Reading a nanobody interface with a glycogen-binding domain

The target comes from a PVC group bacterial protein that contains an AMP-activated protein kinase glycogen-binding domain. The site spans several strands and neighbouring loops, with a mix of acidic, basic and hydrophobic side chains.

Target sequence: MAQKKNNVRRRRVVFEYEADPGSEVYVAGSFNDWKENAKKLKDQDGEGHFKATAMIPLGTHEYKFKVSGKWCIDPNNPNISKNCHGTLNNVLIVE

The binder is a 120-residue nanobody, starting from this sequence: QVQLVESGGALVQPGGSLRLSCAASGFTFSRYGMSWYRQAPGKEREWVAAIGFKGGRTSYEDSVKGRFTISRDDARNTVYLQMNSLKPEDTAVYYCARGLYDDTRLLAYWGQGTQVTVSS

The predicted pose of the binder on its target:
Amino acid sequence: MAQKKNNVRRRRVVFEYEADPGSEVYVAGSFNDWKENAKKLKDQDGEGHFKATAMIPLGTHEYKFKVSGKWCIDPNNPNISKNCHGTLNNVLIVE
Amino acid sequence: QVQLVESGGALVQPGGSLRLSCAASGFTFSRYGMSWYRQAPGKEREWVAAIGFKGGRTSYEDSVKGRFTISRDDARNTVYLQMNSLKPEDTAVYYCARGLYDDTRLLAYWGQGTQVTVSS
């Protein structure tokens, strides 16, 4: 066998964000190498309830939302980190 | 036409308490999280506290944890910041915001805010 089974487990995580209808919303974080346009949230009913589901590896991750070009933190996730440059991220712990 | 009007700033002694208010209009208040920022003279604006709209979950910058409490009254479209055990380092202009923006600018163009001064 060229490689044994991957031992990294993943969990289904739902990302949600409230924004004005018509907004463009993405989530970026350590789990997608901070790729700003890789994971778009959808507003299914056009009412401003943006959602996406992703499979996230176990561990501690940082993430935030890009909302119509602006970086935003989800205030409903109170686990927020601040780095030495003053930059904020949400913290997601997947267990 | 989002409008946010901060009030309640004052001069207080170290160790004192103060409650700030932020009256909101122009949007469905109960659907959004709210936050407080502050800007001390010569310093960049920094995040202080945030409150979500689902169950009122709160988060705080480390230097204010245990001393400040953010709360909201959806019936009055108002967010509050209760500040206890005030220190001279808390001296700043305080601003409220809809949502929580990392290094954002709409909130930075503020002609107002409310001044808190903690003087020994």

Numbering runs sequentially along each chain, without an antibody scheme. Target residues are always identified as such, and all others belong to the binder. Every structure and binding outcome here is computed, not measured. Each step edits the best design so far and is compared with it, and only improvements carry forward.

How does F53G, in CDR2, alter recognition of the target? Predicted recognition is about the same. Glycine gives up the ring's packing on target E18 and N76 but keeps the backbone hydrogen bond to the latter, suggesting that the ring adds little.

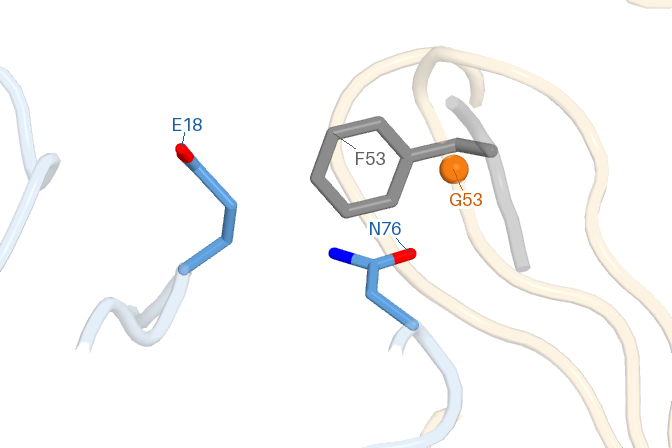
F53G beside target E18 and N76, with the old side chain gray, the new residue orange and target residues blue. In every panel, a dashed line is a polar contact in that particular model; a bond that most other predictions lack is treated as absent in the text.

What is the expected outcome of R98D with D102P, both in CDR3? Probably far weaker binding. R98 normally forms a salt bridge with target D20, while D102 forms one with target K64 and pairs its backbone with target W71. The variant cannot be placed reliably. Charge repulsion and proline's missing amide hydrogen are both plausible causes, which this step cannot separate.

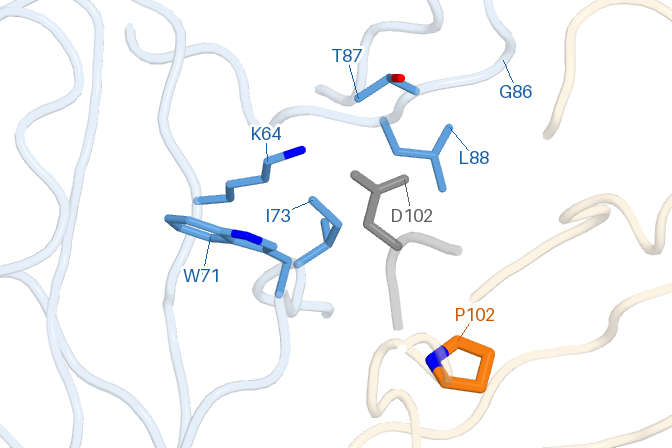
D102P overlaid on the earlier pose, near target K64, W71, T87 and L88.

Would K54H, in CDR2, be preferred over the best design so far? No, it is predicted to bind worse. Lysine makes a salt bridge with target E16, and both packing and a backbone hydrogen bond with target N76. Histidine holds no lasting contact, perhaps because it is shorter and mostly uncharged.

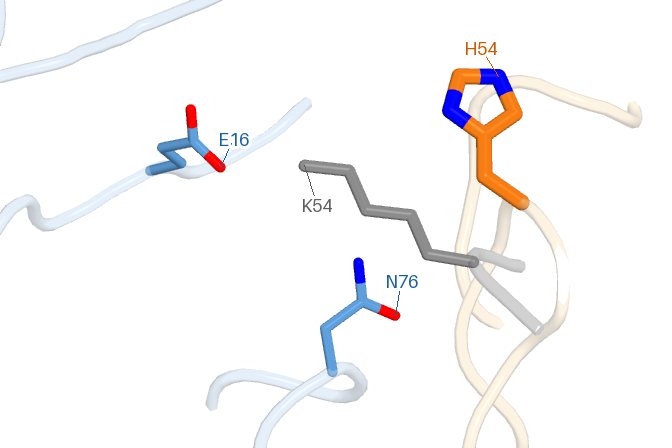
K54H beside target E16 and N76.

Does L106N, in CDR3, make this a weaker binder? It is predicted to be stronger, in fact, and the edit is kept. Leucine has no stable contact, and asparagine only grazes target K70. Nearby, L100 gains packing on target L88, while D102 gains packing on target K64 and a backbone hydrogen bond with target L88. A polar residue may suit this part of the loop better.

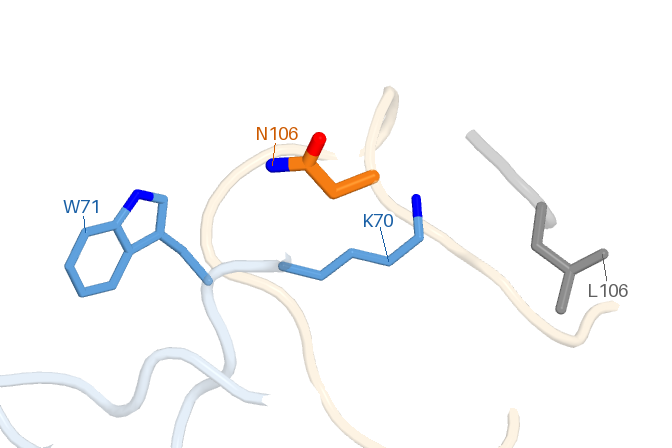
L106N near target K70 and W71, with the old binder overlaid on the new pose.

How does F53S change the way the binder recognises the target? Modelled recognition improves, so serine carries forward alongside N106. It retains the backbone hydrogen bond to target N76 and adds one from its side chain, while R57 moves its packing from target P78 to N76. Since removing the ring with glycine changes little, the hydroxyl is the likely source of the gain.

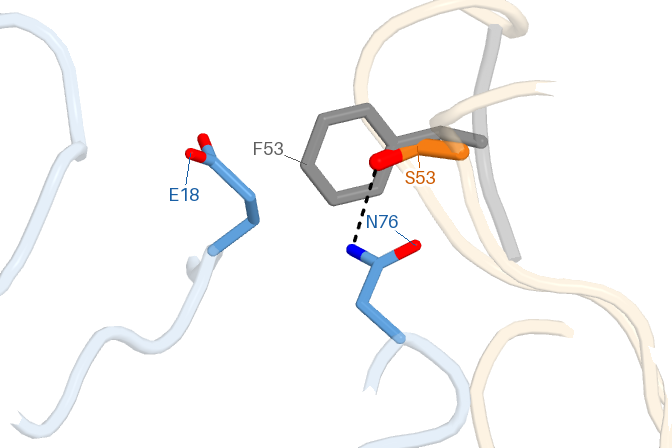
F53S beside target E18 and N76.

What should we expect from Y101R, in CDR3? Probably greatly diminished binding. Tyrosine lies against target K70 and C72, whereas arginine only brushes target I80 and L88 in a shifted pose. CDR1 also loses its salt bridge to target E18 and hydrogen bonds to target E47 and D20. The ring seems to help orient the whole binder.

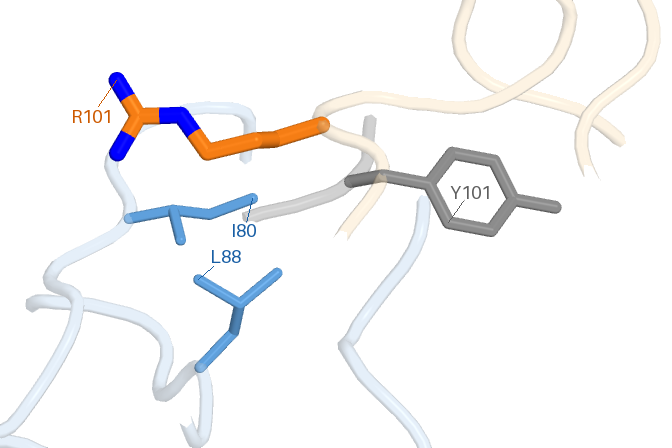
Y101R near target I80 and L88, with the old binder overlaid on the new pose.

Would L100G with D102R be preferred for engaging the target? No, the best design so far is predicted to bind far better, and the variant has no dependable pose. Glycine removes the side chain resting on target I73 and L88, and arginine puts a positive charge where aspartate pairs with target K64. Either could be responsible.

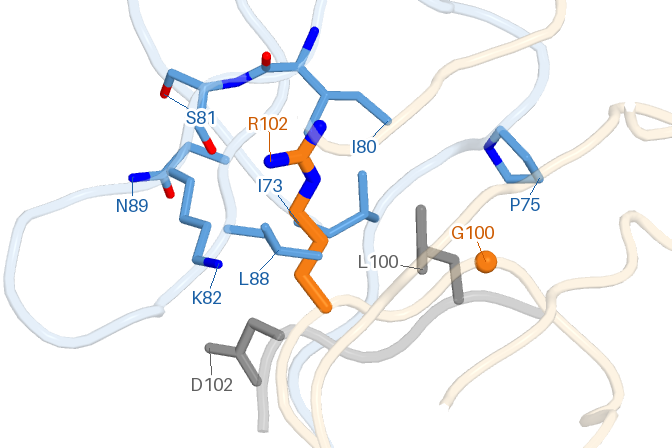
L100G and D102R overlaid on the earlier pose, near target I73, P75, I80 and L88.

Might A108E, in CDR3, weaken the binder? It is computed to be about equivalent, so alanine stays. Glutamate packs against target K70, which alanine scarcely reaches, but no salt bridge appears. Bringing opposite charges close does not guarantee a gain.

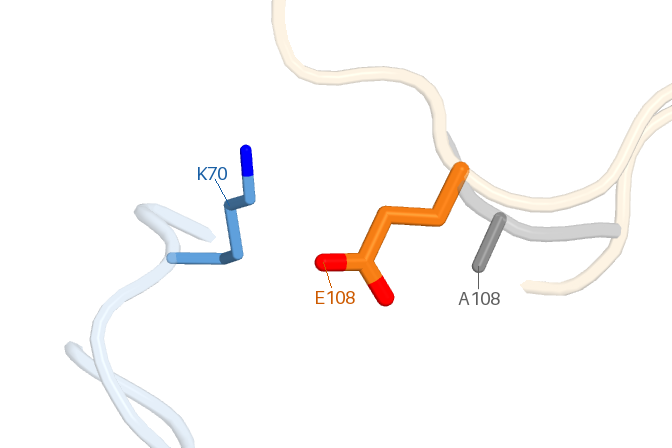
A108E beside target K70.

How does R98H affect recognition? Predicted recognition worsens sharply, and no trustworthy pose emerges. Histidine probably lacks both the reach and the steady positive charge that let arginine pair with target D20.

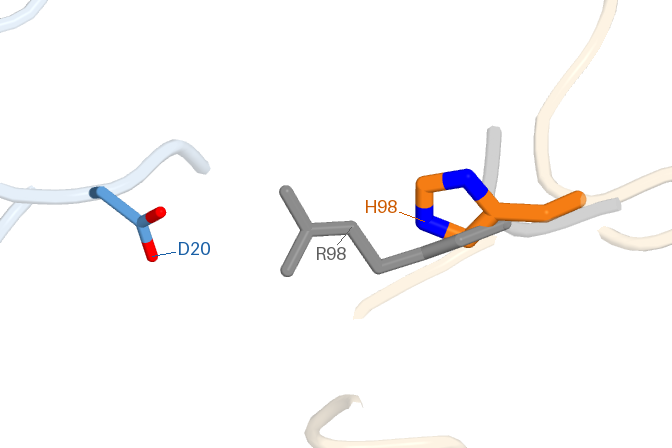
R98H beside target D20.

What is the expected outcome of R98Y? Probably much weaker binding, again with an uncertain pose. Tyrosine is large and can donate a hydrogen bond, but it cannot form a salt bridge with target D20. Size and polarity appear to be no substitute for arginine's charge.

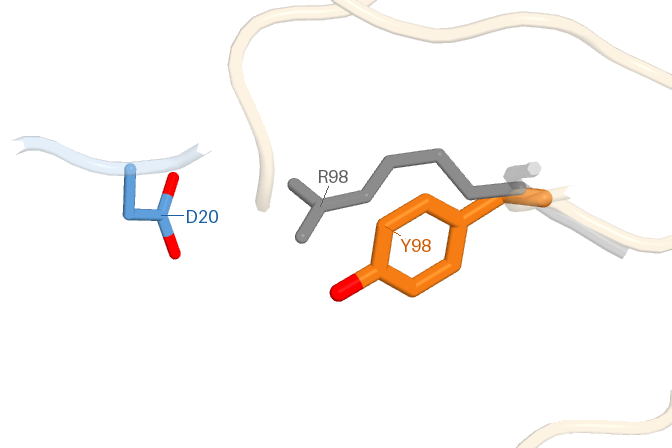
R98Y beside target D20.

Would R57Q in CDR2, together with Y101M, be the preferred variant? No, its predicted binding is worse. R57 hydrogen-bonds to the backbone of target N76, whereas glutamine rests on target P78. Methionine only skims target W71 and C72 in place of tyrosine's packing, and D102 stops packing on target K64. Both edits give up contacts, so neither can take the blame alone.

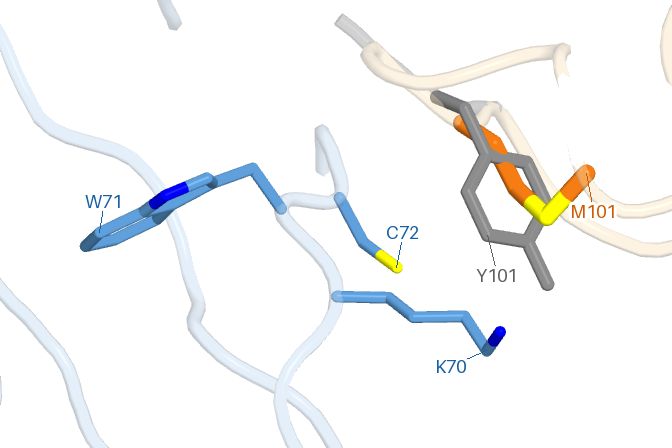
Y101M beside target K70, W71 and C72.

Does G52S, in CDR2, make a weaker binder? Yes, by prediction it does. Serine presses on target N76, which glycine hardly touches, but K54 loses its backbone hydrogen bond there and R57 its packing. Y32 also loses its hydrogen bond to target D20. Despite some new packing elsewhere, even a small side chain seems to crowd this loop.

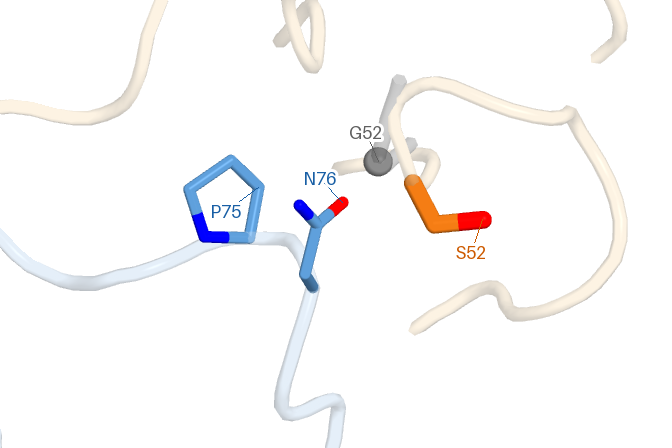
G52S beside target P75 and N76.

How do G52F and R98E together alter recognition? It becomes far worse in the prediction, with no reliable placement of the binder. Phenylalanine adds bulk where serine is already unfavourable, and glutamate reverses the charge facing target D20. Both may contribute, in unknown shares.

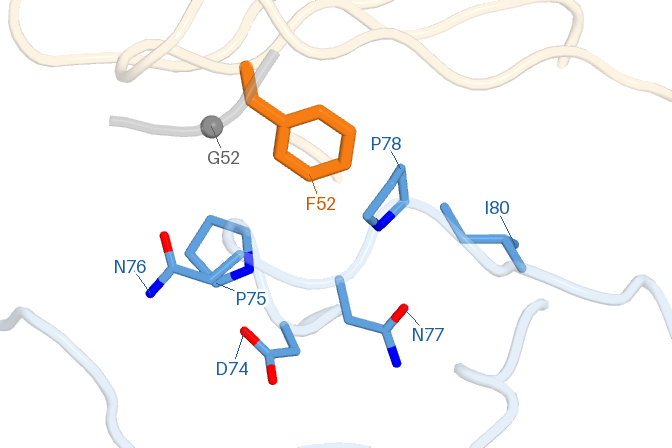
G52F among target D74, P75, N76 and P78.

What is N106H expected to do? Probably leave binding about unchanged, so asparagine stays. Both residues lightly touch target K70. L100 loses its packing on target L88 and D102 its packing on target K64, which suggests that those contacts do not by themselves explain the earlier benefit of L106N.

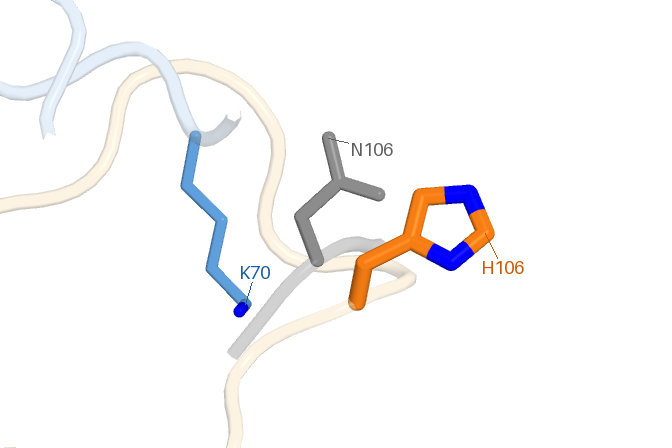
N106H beside target K70.

Would D102S be preferred over the best design so far? No, neither is predicted to bind better, and aspartate remains. Serine gives up the salt bridge with target K64, yet pairs its backbone with target W71 and L88 and hydrogen-bonds to the latter through its side chain. Meanwhile, K54 replaces R31 as the salt-bridge partner of target E18. Backbone pairing may matter more than negative charge at position 102.

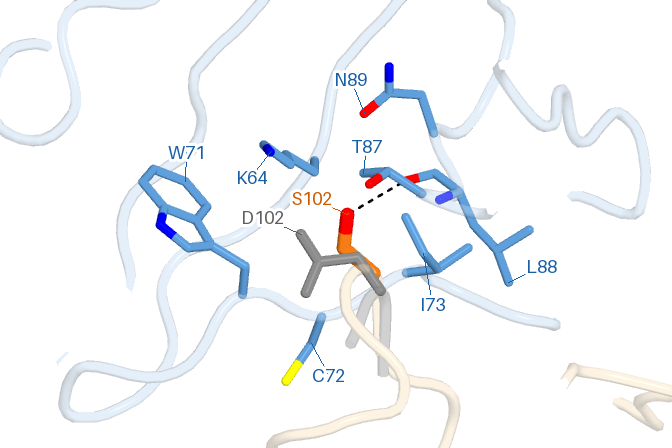
D102S among target K64, W71, I73 and L88.

Does L100G on its own weaken the binder? Yes, predicted binding is far weaker. The backbone hydrogen bond with target I73 survives, but the packing on target I73 and L88 disappears. Leucine probably matters by covering this hydrophobic patch, and glycine may also loosen the loop. This edit could account for the earlier loss with D102R, whose own effect remains unknown.

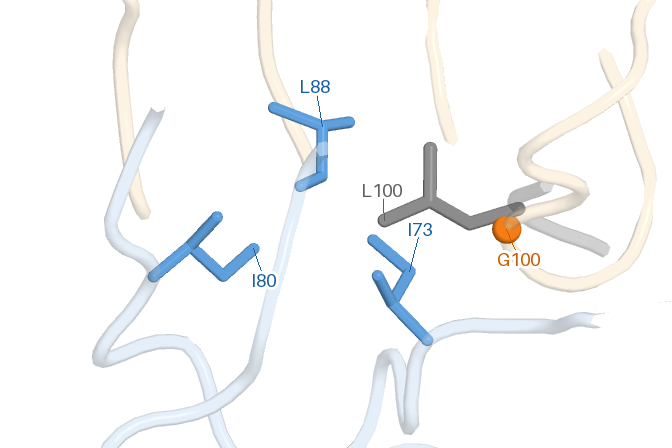
L100G beside target I73, I80 and L88.

How do R31K in CDR1 and T104A in CDR3 alter recognition? Predicted recognition improves, and both are kept. Lysine retains hydrogen bonds to the backbone of target A19 and E47, while packing replaces arginine's salt bridge with target E18 and its hydrogen bond to target G48. Position 104 has no persistent contact before or after. The contacts do not explain the gain, and neither edit is tested alone.

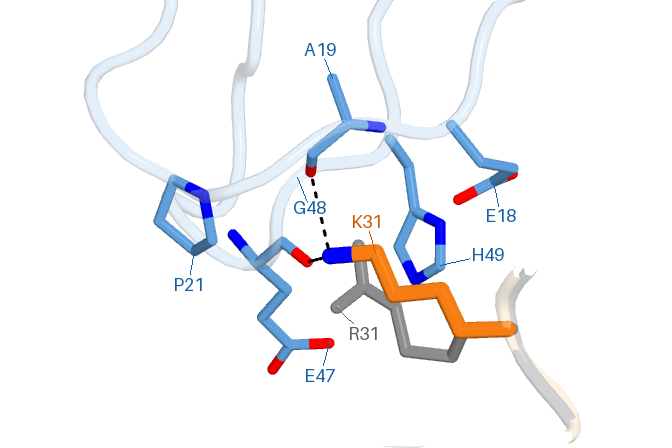
R31K among target E18, A19, E47 and G48.

What is the expected outcome of L100S with Y101N? Probably severely diminished binding, and the variant has no credible pose. Leucine covers target I73, P75 and L88, and tyrosine lies on target K70 and C72. Two small polar side chains presumably cannot replace that surface.

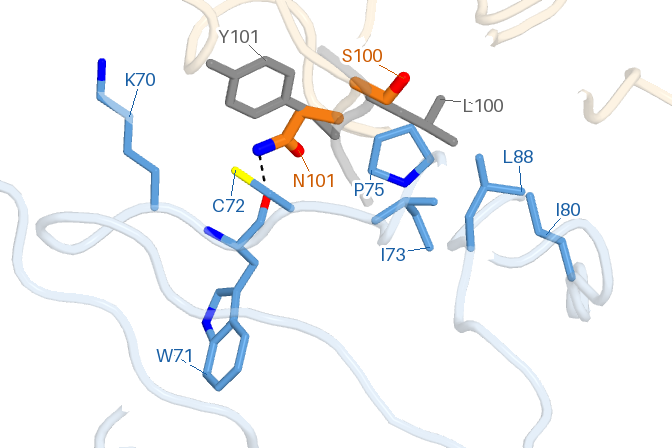
L100S and Y101N near target K70, C72, I73, P75 and L88.

The best design overall carries R31K, F53S, T104A and L106N. It is predicted to bind far better than the start, with a confidently modelled interface.

Final sequence: QVQLVESGGALVQPGGSLRLSCAASGFTFSKYGMSWYRQAPGKEREWVAAIGSKGGRTSYEDSVKGRFTISRDDARNTVYLQMNSLKPEDTAVYYCARGLYDDARNLAYWGQGTQVTVSS

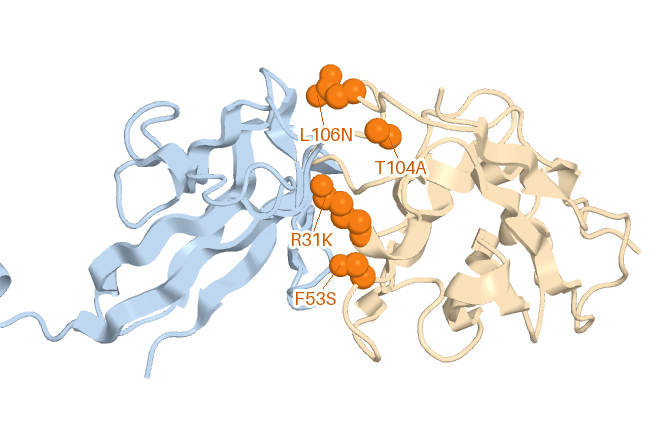
The final complex, with the target pale blue, the binder pale orange and side chains that differ from the start as orange spheres.

What does this target want from a binder? Above all, the predictions favour a CDR3 with arginine at 98 to pair with target D20, leucine at 100 to cover the patch around target I73, and tyrosine at 101 against target K70 and C72. Position 102 accepts aspartate or serine, both of which pair their backbone with target W71. Position 106 does better with asparagine or histidine than with leucine.

In CDR2, they favour glycine at 52, serine at 53 to hydrogen-bond with target N76, and lysine at 54 to reach target E16. K31 and A104 are supported only as a pair. In the framework, W47 rests on target I80 and L88 and E61 pairs with target K82, though no step tests either.

The predictions argue against adding bulk at 52, removing the positive charge at 54 or 98, stripping the hydrophobic side chain from 100, or giving up the aromatic ring at 101.